User: The target is an RNA-binding protein from Cytophagales, possibly just one domain of it, and the binder is a nanobody.

Target sequence: MSYSARNTKSIPMKDAFESFLKVYNLKSKFNETYLVAYWERIMGASIAKRTEKIYIKSGVLFIRLNSAPLSQELLLAKTKLIQLLNTEIGEQVINDVVFI

Starting nanobody: QVQLQESGGGLVQAGGSLRLSCAASGRDFSVNAMGWFRQAPGKEREFVAAINWSDGSTKYVDSVKGRFTISRDNSKNTVYLEMNSLKPEDTAVYYCGAFNSKFLITKFEEDYDYWGQGTQVTVSS

Backbone model:
Amino acid sequence: MSYSARNTKSIPMKDAFESFLKVYNLKSKFNETYLVAYWERIMGASIAKRTEKIYIKSGVLFIRLNSAPLSQELLLAKTKLIQLLNTEIGEQVINDVVFI
Amino acid sequence: QVQLQESGGGLVQAGGSLRLSCAASGRDFSVNAMGWFRQAPGKEREFVAAINWSDGSTKYVDSVKGRFTISRDNSKNTVYLEMNSLKPEDTAVYYCGAFNSKFLITKFEEDYDYWGQGTQVTVSS
């Protein structure tokens, strides 16, 4: 009775995304495919197409770009980049960004 | 895909003014950095100015600061370059470029993915 009385709640897109990330976190700190997909949505197509490699390890986001000028611009904006990414994720996951 | 069309070039005397326009069109055009570059005969294309659509932030090459103003009209998907106190060394073909980014503007031409055909500006003494 109690479990049949508990209605399915409506979950906004953001909340559904955050719930997915929490469940997936045990296995998926390093799922580059999902990060690449969200990277383009967050940063735009021009930055995404210049990104050769991206992954997270121990709270650090590692980025390899095929444009040295773009890397320089992103490094100068590192703090803003970290804030943007964590806001999109919905929790403090990224503590630092390193360009490789 | 984004298409860019420049206009407003022409012949003007030194000390005069021109306003260049760059109209952008395309289904995917939502948040971009837009920039103006120029190329004089026999020289490489050089950065002039850029603007971010989302926050209106701007960047200028030092040689045009105080004389040129970049601005946008989001309702028309158009970026303007108001050029005042023009000098003969401003003579060039001016190109509009677009860089699809919600976050950055850049002064480096290799980062721009879309380009217009250019508009000639000639400043006579």

What is the site like?

Model: It is mostly helical, taking in target residues Ile42 to Arg50 and Ser67 to Leu84, with hydrophobic side chains alongside charged ones. Numbering is sequential along each chain, not an antibody scheme. All structures and binding outcomes here are computational estimates, and none has been measured.

User: Each mutant is compared with the best design so far, the parent. What does E110I in the nanobody's CDR3 do?

Model: Predicted binding is unchanged. Neither the starting design nor this mutant has a reliable placement on the target, so trading a charge for a hydrophobic side chain has no contacts to interpret.

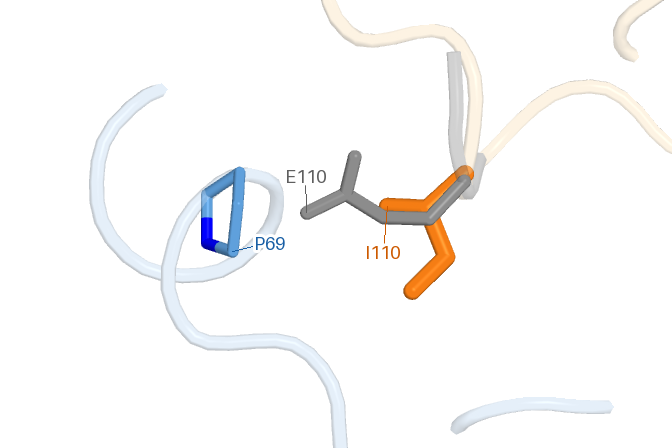
E110I near target Pro69, with the old side chain gray, the new one orange and the target's residues blue. In every panel, a dashed line is a polar contact in that particular model; the text counts only contacts that most of the models share.

User: What about L104G, also in CDR3?

Model: The swap is computed to be neutral. Glycine removes the side chain and frees the backbone, but the placement remains uncertain.

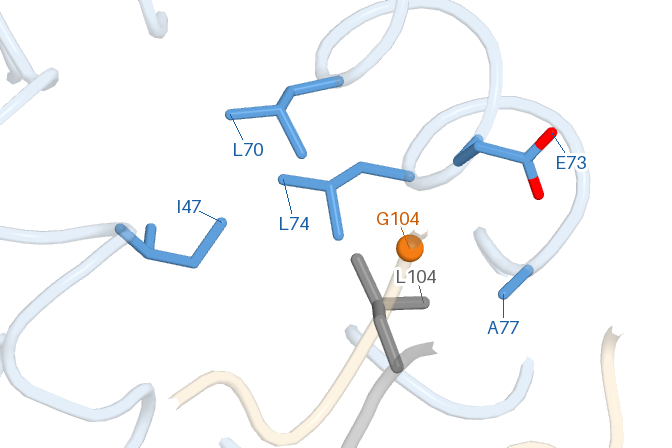
L104G with target Ile47, Leu70, Glu73, Leu74 and Ala77.

User: And D113E, in the same loop?

Model: Predicted binding is reduced. Glutamate keeps the charge and reaches one carbon farther, but with neither version settled on the target, contacts cannot explain the loss.

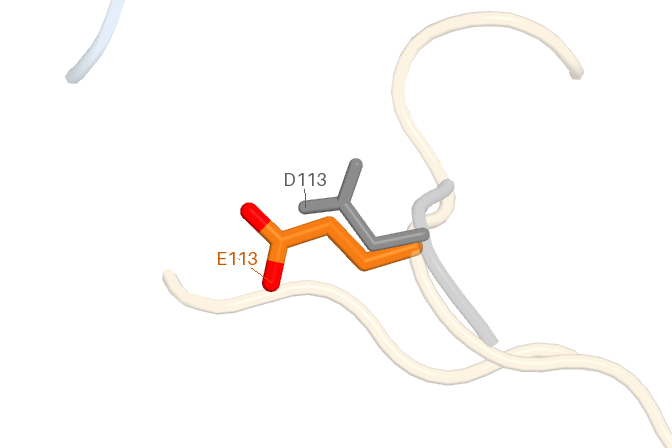
D113E, with the old binder laid onto the new pose and no target residue close enough to draw.

User: How does L104P fare?

Model: This mutant is expected to be a weaker binder, and it too lacks a dependable pose. Since glycine is tolerated here, the cost may come from proline restricting the backbone more than from losing leucine.

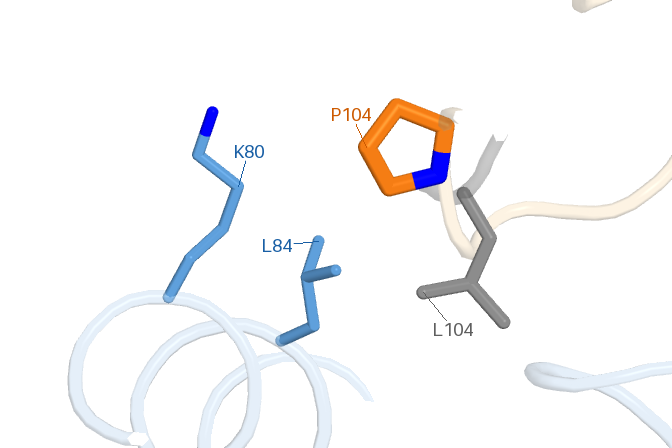
L104P with target Lys80 and Leu84, the old binder laid onto the new pose.

User: What if the swap is L104V?

Model: Predicted binding stays about the same. The shorter, branched side chain leaves the docking unresolved, and the starting design is still the parent.

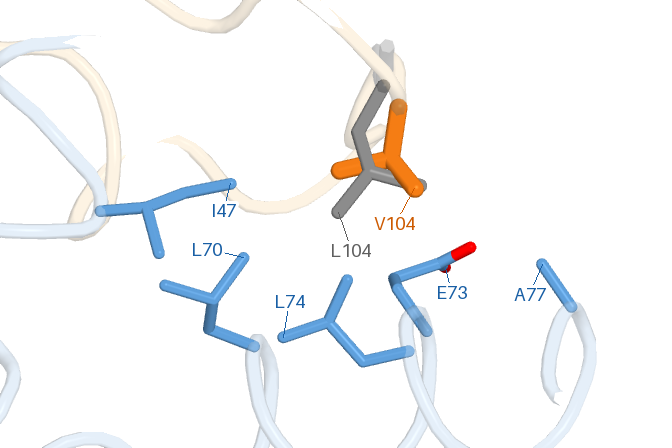
L104V with target Ile47, Leu70, Edit-site neighbors Glu73 and Leu74, and Ala77.

User: What does F108S in CDR3 do?

Model: It is computed to be favorable, and this mutant becomes the parent. The nanobody now takes a credible pose, with Ser108 resting against the target's Pro69. Perhaps the phenylalanine ring is too bulky to let the loop settle there.

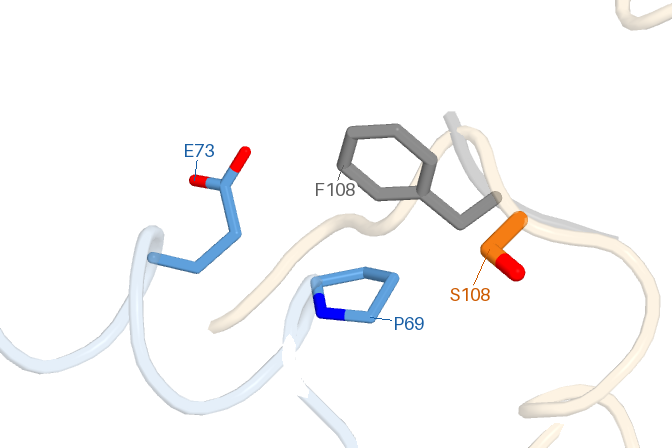
F108S with target Pro69 and Glu73.

User: With Ser108 in place, what about E110D?

Model: Predicted binding is essentially unchanged, so the parent keeps Glu110. Both versions hydrogen-bond to the target's Arg50 through their backbone, which plausibly makes side-chain length unimportant.

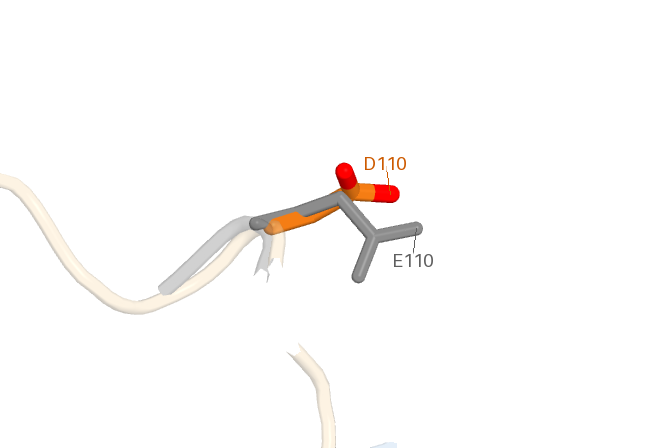
E110D, with no target residue close enough to draw.

User: And Y112F in CDR3?

Model: Predicted binding is greatly reduced. The parent's Tyr112 only grazes the target's Arg50, yet removing its hydroxyl leaves no reliable pose. That faint contact doesn't explain the loss; the hydroxyl may help hold the loop's shape.

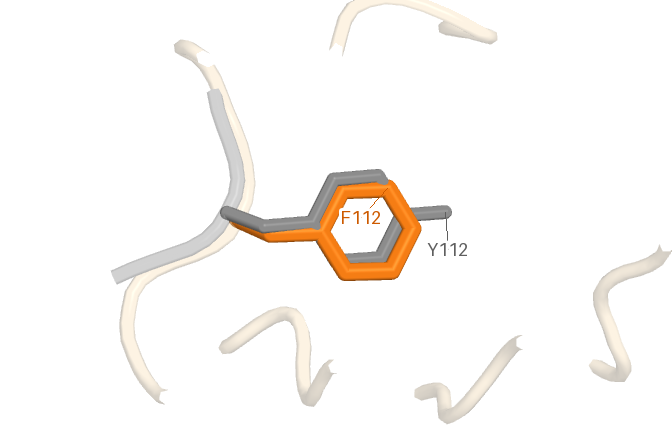
Y112F laid onto the parent's pose, with no target residue close enough to draw.

User: How about S101N, earlier in that loop?

Model: The mutant is expected to be a much weaker binder. Ser101 lies against the target's Ile47, and with asparagine the placement becomes uncertain. A larger polar group probably fits poorly beside that hydrophobic side chain.

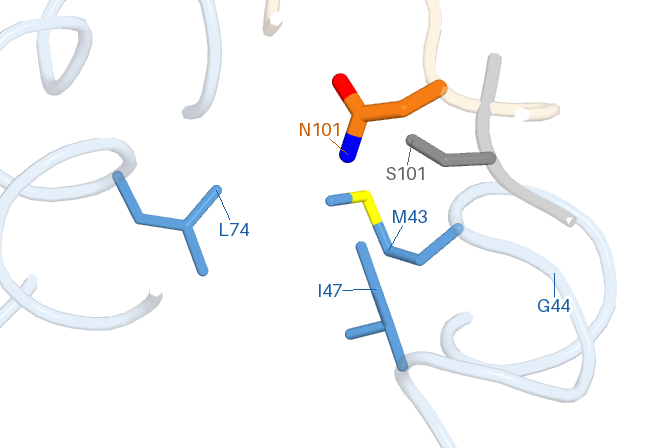
S101N with target Met43, Gly44, Ile47 and Leu74.

User: What happens with D113N?

Model: It is computed to be strongly unfavorable. The parent's Asp113 hydrogen-bonds to the target's Ser46, leans on Lys49, and forms salt bridges with Lys49 and Arg50. Asparagine has a similar shape but no charge, and no dependable pose survives, suggesting the charge matters. The earlier loss with glutamate, though in an unsettled design, hints that length matters too.

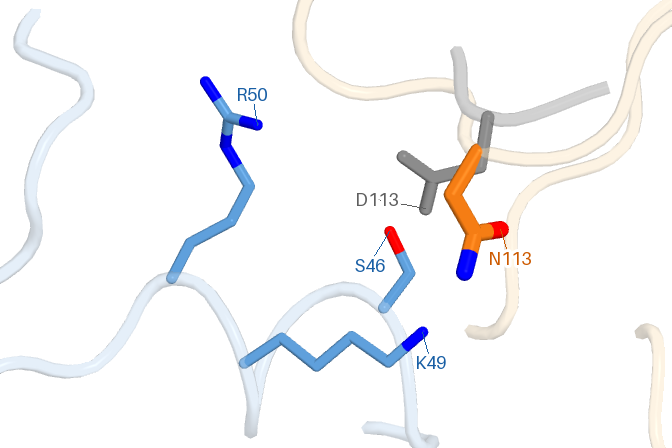
D113N with target Ser46, Lys49 and Arg50.

User: What about F99M, at the start of CDR3?

Model: Predicted binding is sharply reduced. Phe99 presses against the target's Ser46, whereas the methionine mutant cannot be placed with confidence. A flexible hydrophobic chain apparently cannot stand in for the flat, rigid ring.

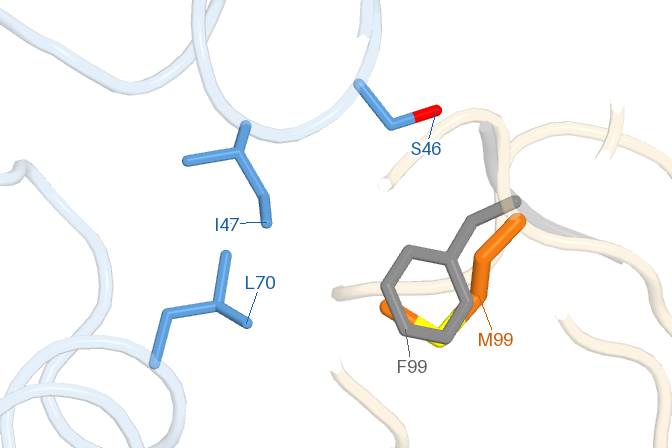
F99M laid onto the parent's pose, with target Ser46, Ile47 and Leu70.

User: Over in CDR2, what does W53R do?

Model: This mutant is expected to be a stronger binder and becomes the parent. Neither tryptophan nor arginine touches the target consistently, and the nanobody's Leu104 loses its contact with target Ile47. The contacts leave the gain unexplained.

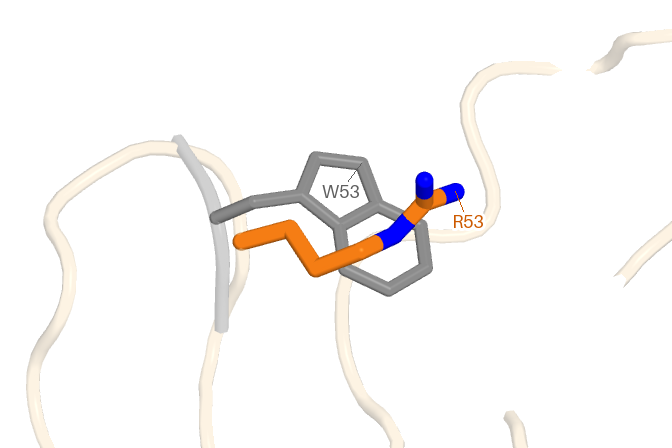
W53R, with no target residue close enough to draw.

User: And D55G, also in CDR2?

Model: Predicted binding is improved, so Gly55 is carried forward with Arg53 and Ser108. Asp55 forms a salt bridge with the target's Lys80, while glycine makes no lasting contact.

CDR3's contacts shift as well. Phe99 gains packing against target Ile47, and Asn100 gains a hydrogen bond to the backbone of target Ala45. Meanwhile Phe103 loses target Leu74, and Thr106 and Asp111 lose target Leu70. One reading is that giving up the salt bridge lets the nanobody seat itself better.

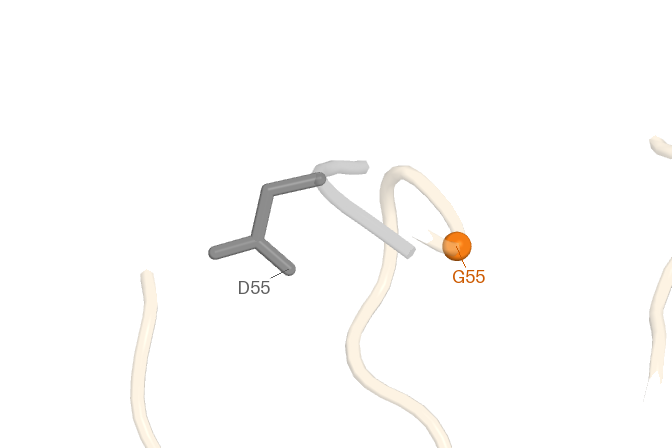
D55G, with the old binder laid onto the new pose and no target residue close enough to draw.

User: Back in CDR3, how does K102F fare?

Model: The swap is computed to be highly unfavorable. Lys102 lies along the target's Met43 and Leu84, with a backbone-to-backbone hydrogen bond to Met43. Phenylalanine keeps that bond and the Met43 contact but trades Leu84 for Arg41, Ile42 and Gly44. Elsewhere, the nanobody's Asp111 regains target Leu70, while Phe103 loses target Ala77. The ring may pull the loop out of position despite touching more residues.

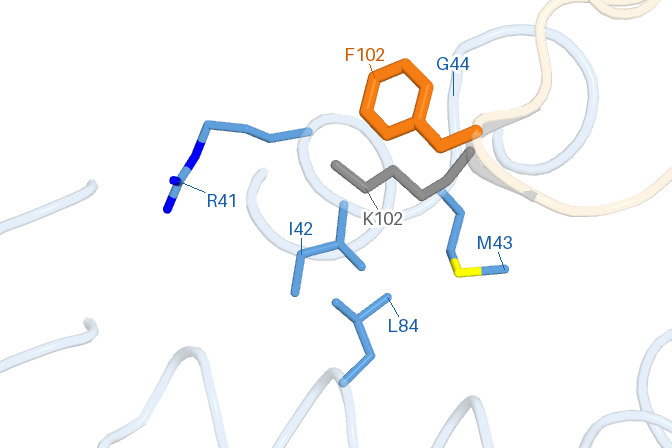
K102F with target Arg41, Ile42, Met43, Gly44 and Leu84.

User: What about S108G?

Model: Predicted binding is about unchanged, and Ser108 stays. Glycine only brushes the target's Pro69, where serine sits against it. The earlier gain therefore seems to come from removing phenylalanine more than from anything serine adds.

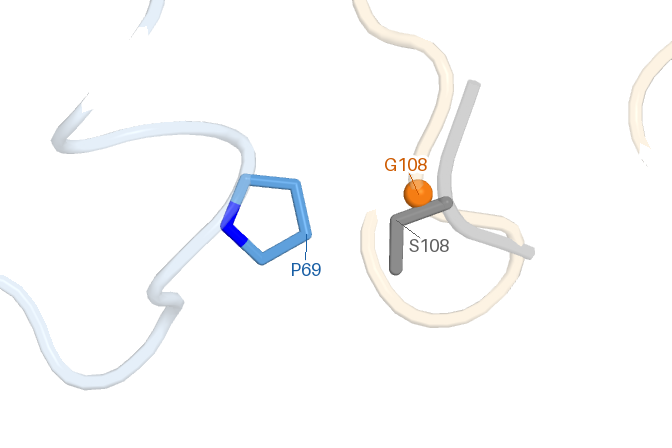
S108G with target Pro69.

User: What does N100L in CDR3 do?

Model: The mutant is expected to be a weaker binder. Both residues hydrogen-bond through their backbone to the target's Ala45 and Ser46, but only asparagine can add a side-chain bond to Ala45's backbone. Packing moves from target Gly44 and Ala45 to Ala45 and Ser46, and the nanobody's Phe103 loses target Ala77. The missing hydrogen bond is a likely contributor.

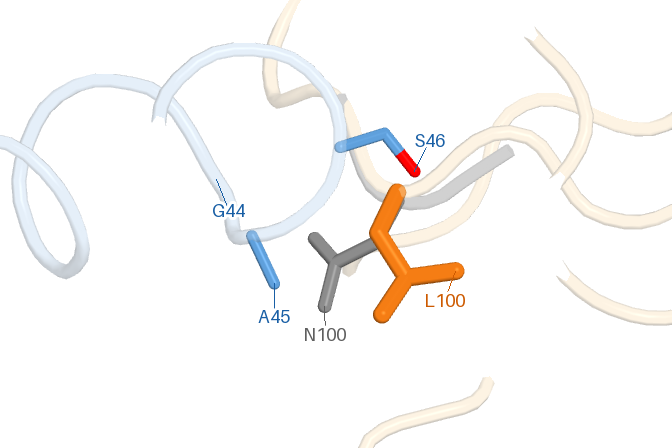
N100L with target Gly44, Ala45 and Ser46.

User: And S101Y?

Model: Predicted binding is severely reduced. Serine's contact with the target's Ile47 gives way to an uncertain pose. With both asparagine and tyrosine faring badly, limited room is the simplest inference.

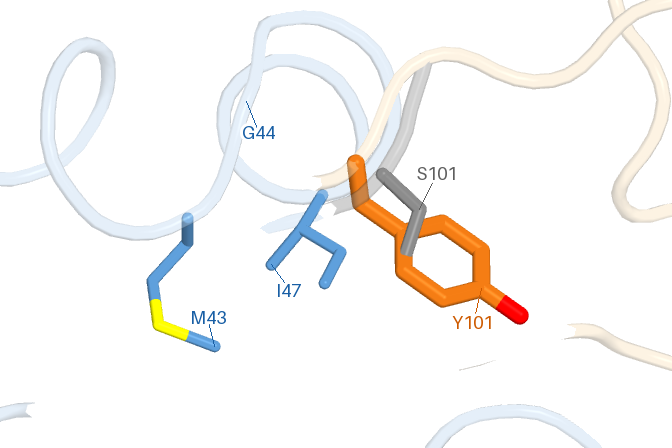
S101Y with target Met43, Gly44 and Ile47.

User: How does Y112D turn out?

Model: It is computed to be very unfavorable. Although aspartate might seem suited to the target's nearby Lys49 and Arg50, the mutant has no trustworthy pose. Tyrosine's light touch on Arg50 again explains little, but the two swaps here suggest the loop relies on the whole side chain, hydroxyl included.

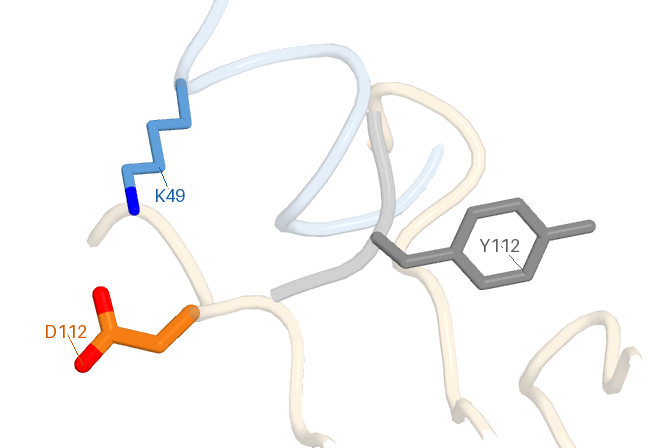
Y112D laid onto the parent's pose, with target Lys49.

User: Which design is best overall?

Model: The one carrying F108S, W53R and D55G. It is expected to be a far stronger binder than the start, and its interface is predicted with confidence.

Final nanobody: QVQLQESGGGLVQAGGSLRLSCAASGRDFSVNAMGWFRQAPGKEREFVAAINRSGGSTKYVDSVKGRFTISRDNSKNTVYLEMNSLKPEDTAVYYCGAFNSKFLITKSEEDYDYWGQGTQVTVSS

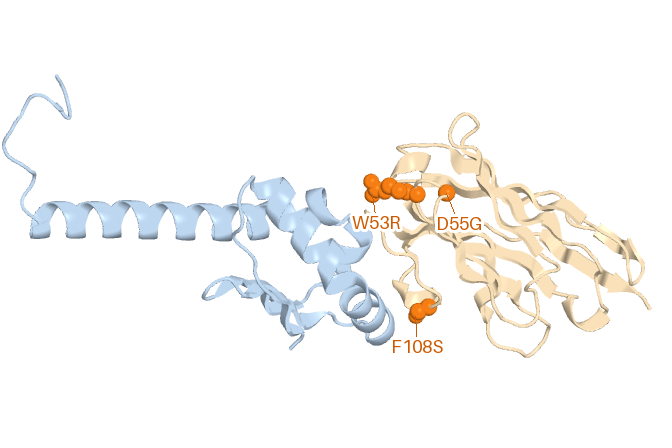
The whole final complex, with the target pale blue, the binder pale orange and side chains that differ from the start as orange spheres.

User: So what does this target want from a binder?

Model: The predictions favor a CDR3 that covers its hydrophobic surface and pairs with its charged edge. The nanobody's aromatic Phe99 sits against target Ser46, Ile47 and Leu70. Asn100 supplies hydrogen bonds to target Ala45 and Ser46, a small Ser101 fits beside Ile47, and the slender Lys102 lies along Met43 and Leu84. Phe103 covers target Met43, Ala77, Lys80, Leu81 and Leu84, though no swap tests it. Leu104 meets target Glu73 and Leu74, but is varied only before a pose emerges.

At the charged edge, the predictions favor a short acid at binder position 113, bridging target Lys49 and Arg50. The backbone of Glu110 also bonds to Arg50. Two untested binder residues add salt bridges: Asp111 with target Arg50, and CDR2's Lys59 with target Glu73.

Elsewhere on the binder, they favor a small residue at 108, tyrosine at 112, arginine over tryptophan at 53, and glycine over aspartate at 55. They disfavor bulk at 101 or 108, phenylalanine at 102, proline at 104, and removing the ring at 99, the amide at 100 or the charge at 113.